The target is a helix-turn-helix domain protein from Streptomyces.

Target sequence: MRRTTALVAEAASGAGSRCPLMSARELADFLGVPLNTVYIWNHRHQGPRAHKVGRYLRYRWPEVEAWLEARAVDRVA

Starting nanobody, numbered sequentially along the chain: QLQLVESGGGLVQAGGSMRLSCAASRNSPLLYVGWHRQAPGKQRELVAKILRGIISYADSVKGRFTISRDNTKNTVYLQMNSLKVEDTAVYYCAAIEFGTLGSYWGQGTQVTVSS

All structures and outcomes here are computed: a predicted interface decides each verdict, and nothing is measured.

Step 1 pairs Leu51Phe with Arg52Gln in the binder's CDR2, and the variant ranks far lower than the starting design, which remains the parent sequence. Both original residues rest against target Phe30, and Arg52 also hydrogen-bonds to its backbone. The variant has no reliable pose, so the effects of the larger ring and the lost charge cannot be separated.

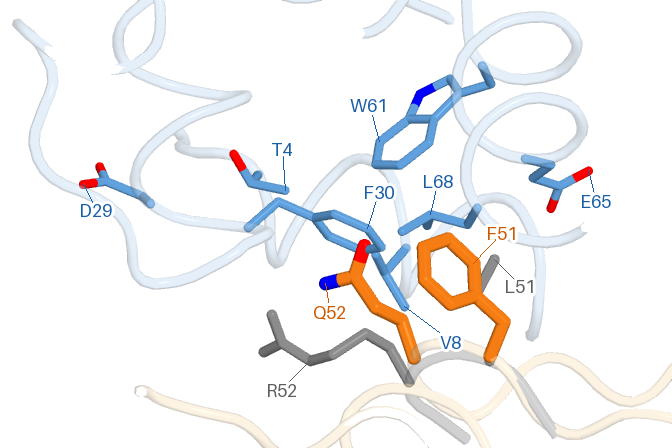
Binder edits Leu51Phe and Arg52Gln are overlaid on the earlier pose near target Phe30, Trp61 and Leu68, with old side chains gray, new ones orange and target residues blue. Each close-up shows one of several predicted models, with close polar atoms joined by dashes; the description keeps to bonds found in a majority of the models.

Step 2, Leu31Tyr in CDR1, is predicted to be very harmful and is dropped. The binder's leucine lies against target Phe30 and Leu68, a hydrophobic patch formed by two helices. With tyrosine, the nanobody cannot be placed with confidence. The patch may have little room for a longer side chain with a polar tip.

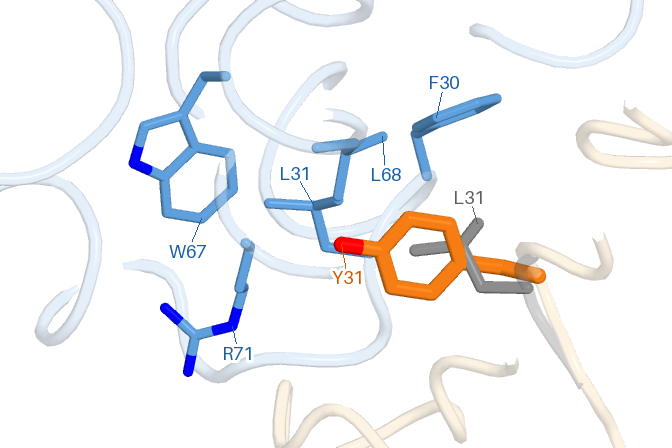
Binder Leu31Tyr is overlaid on the earlier pose beside target Phe30, Leu31 and Leu68.

Step 3 makes Leu51Phe alone, which ranks lower and is discarded. Leucine's packing against target Phe30 and Leu68 gives way to an uncertain pose, suggesting that a rigid ring fits poorly despite being hydrophobic. The loss is smaller than in step 1, so Arg52Gln probably adds to the damage in that pair.

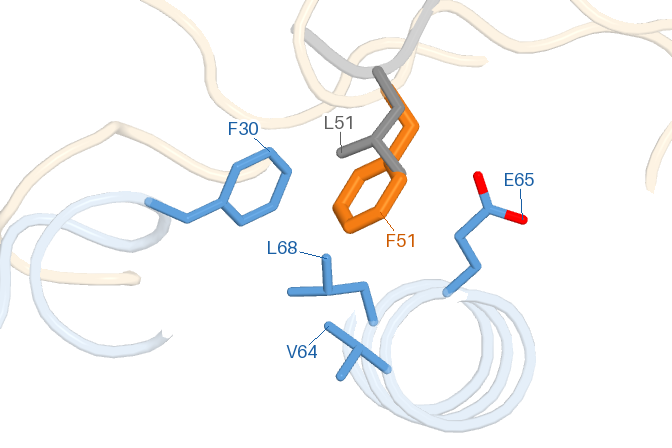
Binder Leu51Phe is overlaid on the earlier pose near target Phe30, Glu65 and Leu68.

In step 4, CDR3 receives Ile96Leu and Gly99Tyr, and the modelled interface deteriorates sharply. Binder Ile96 sits on target Leu68, Arg71 and Ala72, while binder Gly99 makes a main-chain hydrogen bond with the backbone of target Leu31. No dependable pose emerges for the variant. Altered branching at 96 or added bulk at 99 could be responsible, and neither edit is kept.

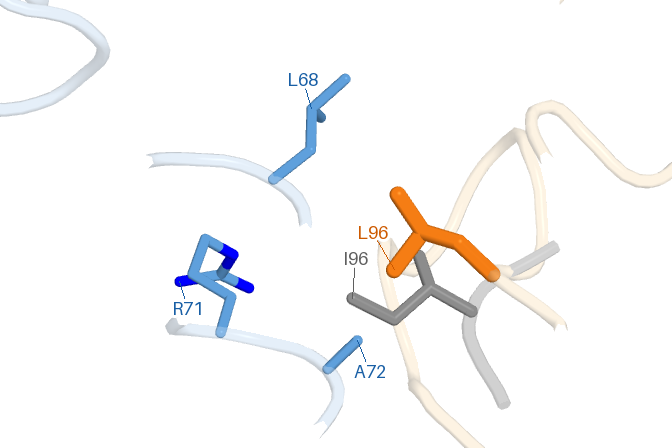
Binder Ile96Leu appears with target Leu68, Arg71 and Ala72.

Step 5 brings Tyr32Glu into CDR1 and ranks lower, leaving the parent sequence unchanged. The tyrosine covers target Ala72, whereas the glutamate variant finds no clear placement. A carboxylate is plausibly a poor substitute for a ring over a methyl group, particularly with acidic target Glu69 nearby.

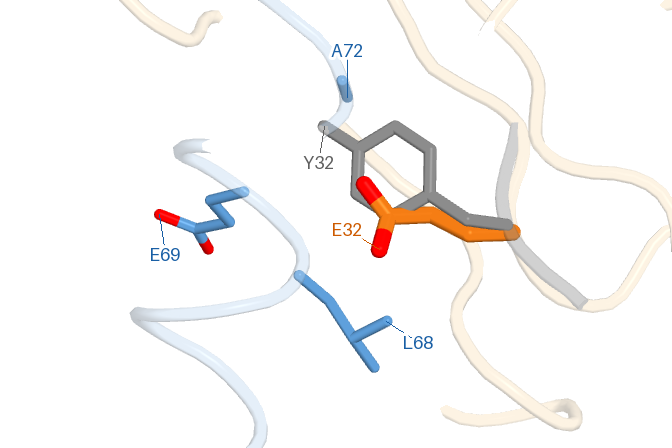
Binder Tyr32Glu is overlaid on the earlier pose next to target Leu68, Glu69 and Ala72.

Step 6 combines Tyr32Ala and Gly99Lys, a pair predicted to be very harmful. Alanine removes the ring that meets target Ala72, and lysine adds a long, charged side chain where the binder's backbone bonds to target Leu31. The pose is too uncertain to show which matters more, and both are set aside.

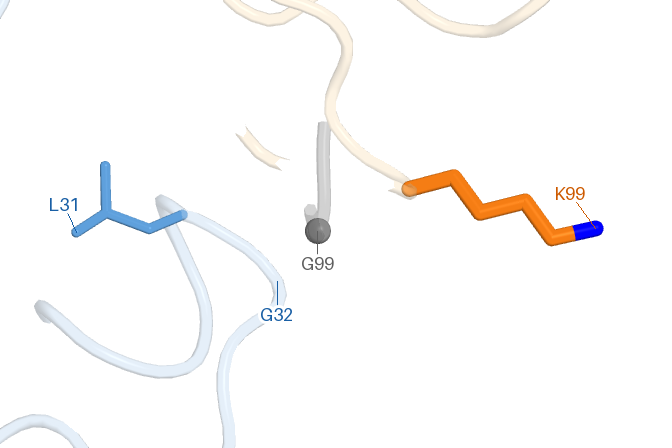
Binder Gly99Lys is overlaid on the earlier pose by target Leu31 and Gly32.

Step 7, Ile54Arg in CDR2, ranks higher and becomes the parent sequence. Isoleucine touches target Val8, but the arginine has no consistent partner on the target. The contacts at this position do not explain the gain, although they suggest that the Val8 contact is dispensable.

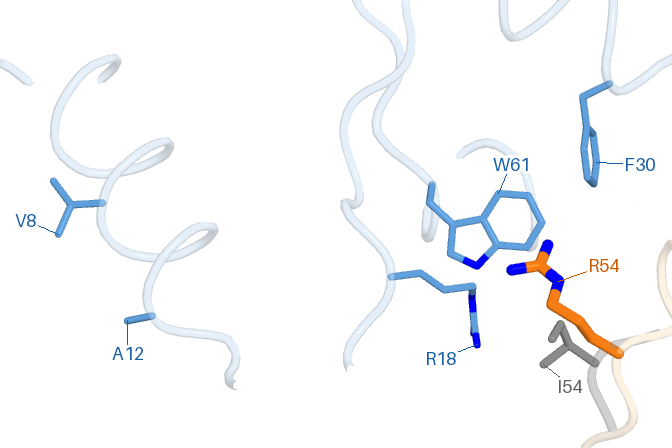
Binder Ile54Arg is shown with target Val8, Arg18, Phe30 and Trp61.

Step 8, Arg54Lys, is predicted to be harmless, ranking about level with the parent sequence, which keeps its arginine. Neither side chain holds a steady target contact. Elsewhere, binder Trp105 trades target Asp74 and Val76 for Ala72, among other rearrangements. The two long, positive residues appear interchangeable in this background.

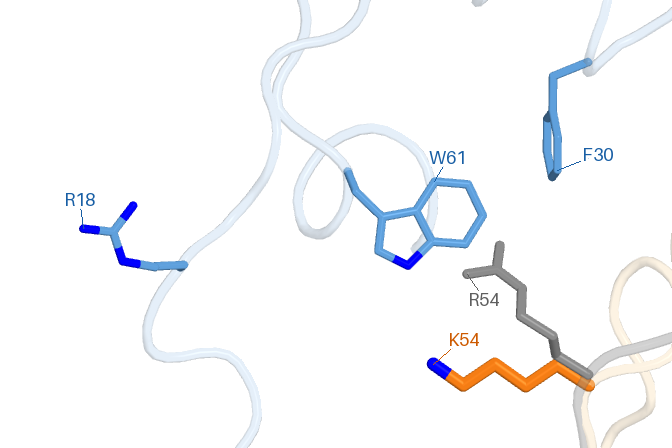
Binder Arg54Lys is drawn near target Arg18, Phe30 and Trp61.

With Leu31Arg and Phe98Leu in step 9, the modelled interface deteriorates badly, and the pair is dropped. Binder Leu31 nestles among target Phe30, Leu31 and Leu68, and binder Phe98 lies over target Leu31 and Gly32. The variant lacks a trustworthy pose. Putting a charge into the hydrophobic patch is a plausible cost, but neither edit is isolated.

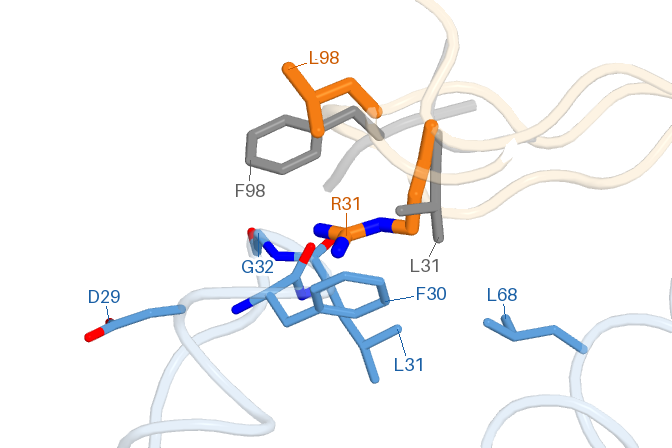
Binder Leu31Arg and Phe98Leu are overlaid on the earlier pose with target Phe30, Leu31, Gly32 and Leu68.

Step 10, Phe98Arg in CDR3, is predicted to be helpful and is carried forward. Arginine preserves the packing against target Leu31 and Gly32 and adds hydrogen bonds to the backbone of target Asp29 and Phe30. These lie near the end of a helix, where exposed carbonyls generally suit a positive hydrogen-bond donor.

The pose also shifts, so the gain may be partly indirect. Binder Arg52 now meets target Trp61 and forms a salt bridge with target Glu65, which binder Lys49 gives up. Binder Leu51 leaves target Phe30, and binder Arg44 no longer sits close to the like-charged target Arg75.

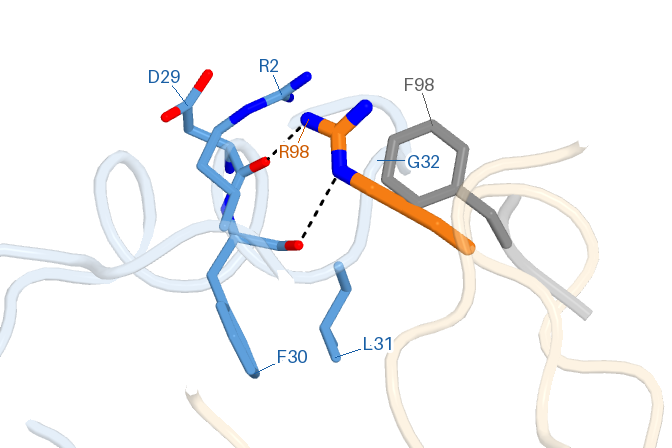
Binder Phe98Arg appears beside target Asp29, Phe30, Leu31 and Gly32.

Step 11 introduces Leu51Arg, which ranks far lower and is not retained. In the parent sequence, the leucine now lies along target Glu65, Leu68 and Glu69. Two glutamates might seem to invite arginine, yet the variant has no reliable placement. Taken with Leu51Phe, this suggests that compact aliphatic shape matters more here than complementary charge.

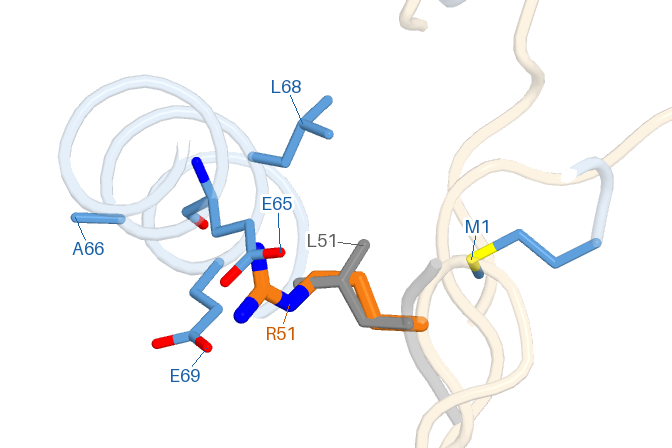
Binder Leu51Arg is overlaid on the earlier pose near target Glu65, Leu68 and Glu69.

In step 12, Leu51Ile and Arg52Gly arrive together, and the modelled interface improves, so both join the parent sequence. Of leucine's three target partners, isoleucine keeps only Glu65. Glycine only grazes target Phe30 and Trp61 and loses the salt bridge to Glu65. In this design, however, binder Arg54 lies against target Trp61 and pairs with Glu65. Removing one arginine may let the other take its place, though neither edit can be credited alone.

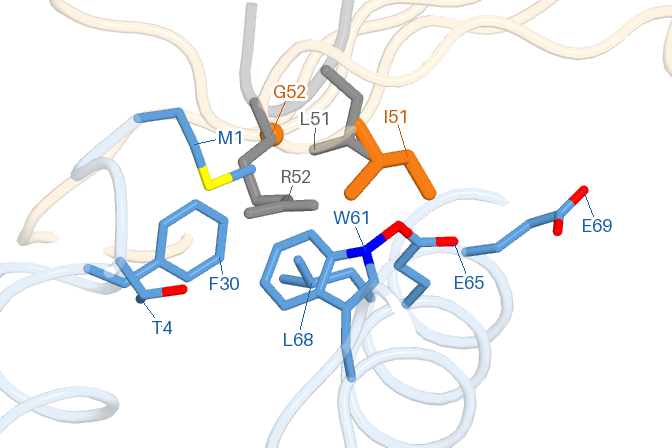
Binder Leu51Ile and Arg52Gly are shown with target Phe30, Trp61, Glu65 and Leu68.

Step 13, Leu101Gln in CDR3, is predicted to be very harmful, and leucine stays. Its side chain fits against target Leu31, Val33 and Trp41. Glutamine retains the main-chain hydrogen bond to target Arg71 and adds a bond to the backbone of target Leu31, but loses the packing. The new polar contact apparently cannot pay for leaving that hydrophobic cluster.

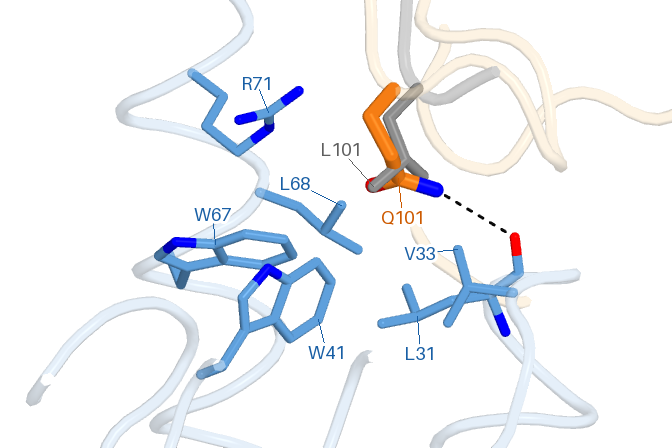
Binder Leu101Gln is drawn among target Leu31, Val33, Trp41 and Arg71.

Step 14 makes Arg98Tyr, and the variant ranks far lower and is discarded. The arginine's hydrogen bonds to the backbone of target Asp29 and Phe30 disappear, and tyrosine settles on target Val33, Pro34 and Thr37 in a shifted pose. Binder Gly99 also loses its bond to target Leu31. Both aromatic residues seen at 98 rank below arginine, which points to its hold on the helix end as the useful feature.

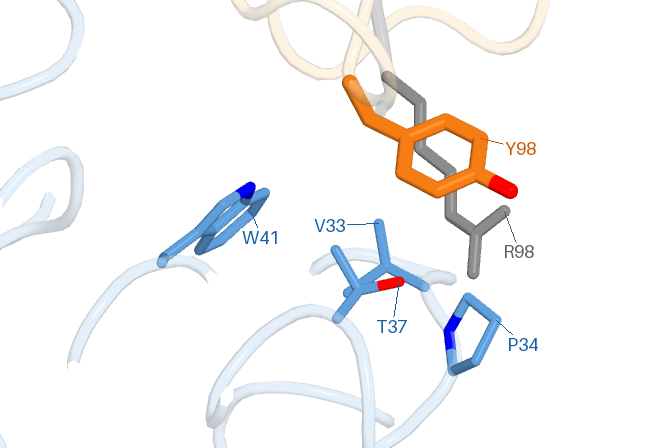
Binder Arg98Tyr appears near target Val33, Pro34 and Thr37, with the old binder overlaid on the new pose.

With Gly99Thr in step 15, the modelled interface deteriorates, so glycine remains. Threonine keeps the backbone bond with target Leu31, and it also touches target Gly32 and hydrogen-bonds to its backbone. These contacts do not account for the loss. One possibility is that the loop needs a conformation that glycine adopts more easily.

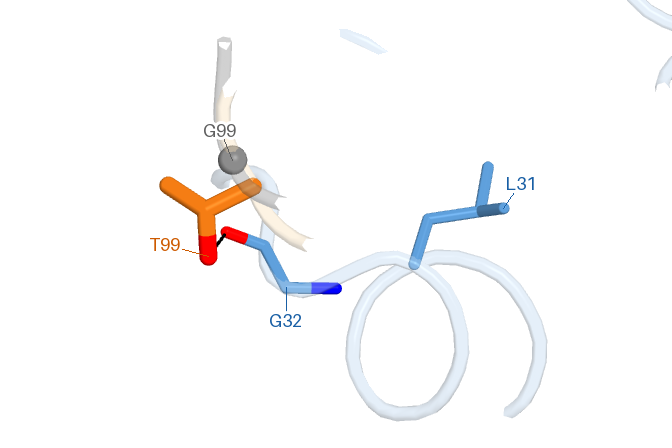
Binder Gly99Thr is shown against target Leu31 and Gly32.

Step 16 combines Ile96Phe and Ser103Phe in CDR3, and it ranks far lower, so neither is kept. Binder Ile96 fits against target Leu68, Arg71 and Ala72, while binder Ser103 bonds to the backbone of target Arg71 and touches Arg75. The variant cannot be positioned reliably. Crowding by either ring, or loss of the serine hydroxyl, could explain this.

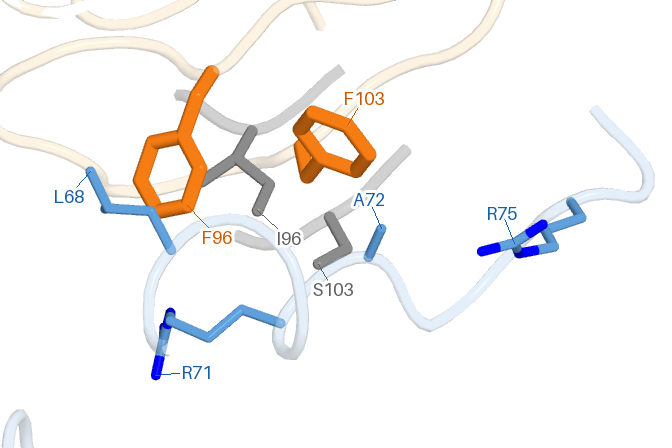
Binder Ile96Phe and Ser103Phe appear with target Leu68, Arg71, Ala72 and Arg75.

The best design overall comes from step 12 and carries Leu51Ile, Arg52Gly, Ile54Arg and Phe98Arg. It ranks far higher than the start, and its interface is predicted with moderate confidence.

Final sequence: QLQLVESGGGLVQAGGSMRLSCAASRNSPLLYVGWHRQAPGKQRELVAKIIGGRISYADSVKGRFTISRDNTKNTVYLQMNSLKVEDTAVYYCAAIERGTLGSYWGQGTQVTVSS

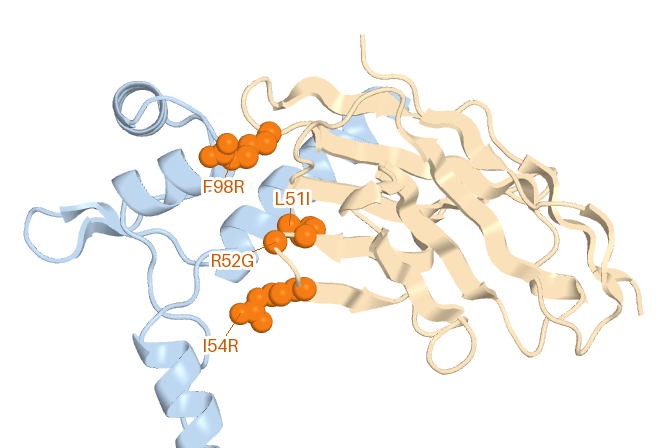
The whole final complex shows the target in pale blue and the binder in pale orange, with side chains that differ from the start as orange spheres.

The predictions favor a binder that covers this target's hydrophobic surface with aliphatic side chains: binder Leu31 on target Phe30, Leu31 and Leu68, binder Ile96 on target Leu68, Arg71 and Ala72, and binder Leu101 on target Leu31, Val33 and Trp41. Beside this core, they favor arginine at binder position 98 to bond with the backbone of target Asp29 and Phe30, followed by glycine at 99.

Along the helix carrying target Glu65 and Glu69, the preferred design has a compact aliphatic residue at binder position 51, tyrosine at 32, and positive side chains at 49 and 54 to form salt bridges. Glycine at 52 is supported only together with Ile51. Binder Ser103 and Trp105 add hydrogen bonds to the target backbone, though neither is edited alone.

The changes to avoid, by these predictions, are tyrosine at binder position 31, glutamate at 32, a ring or a long charged side chain at 51, aromatics at 98, and replacement of Gly99. They also argue against exchanging the hydrophobic packing at 101 for a hydrogen bond.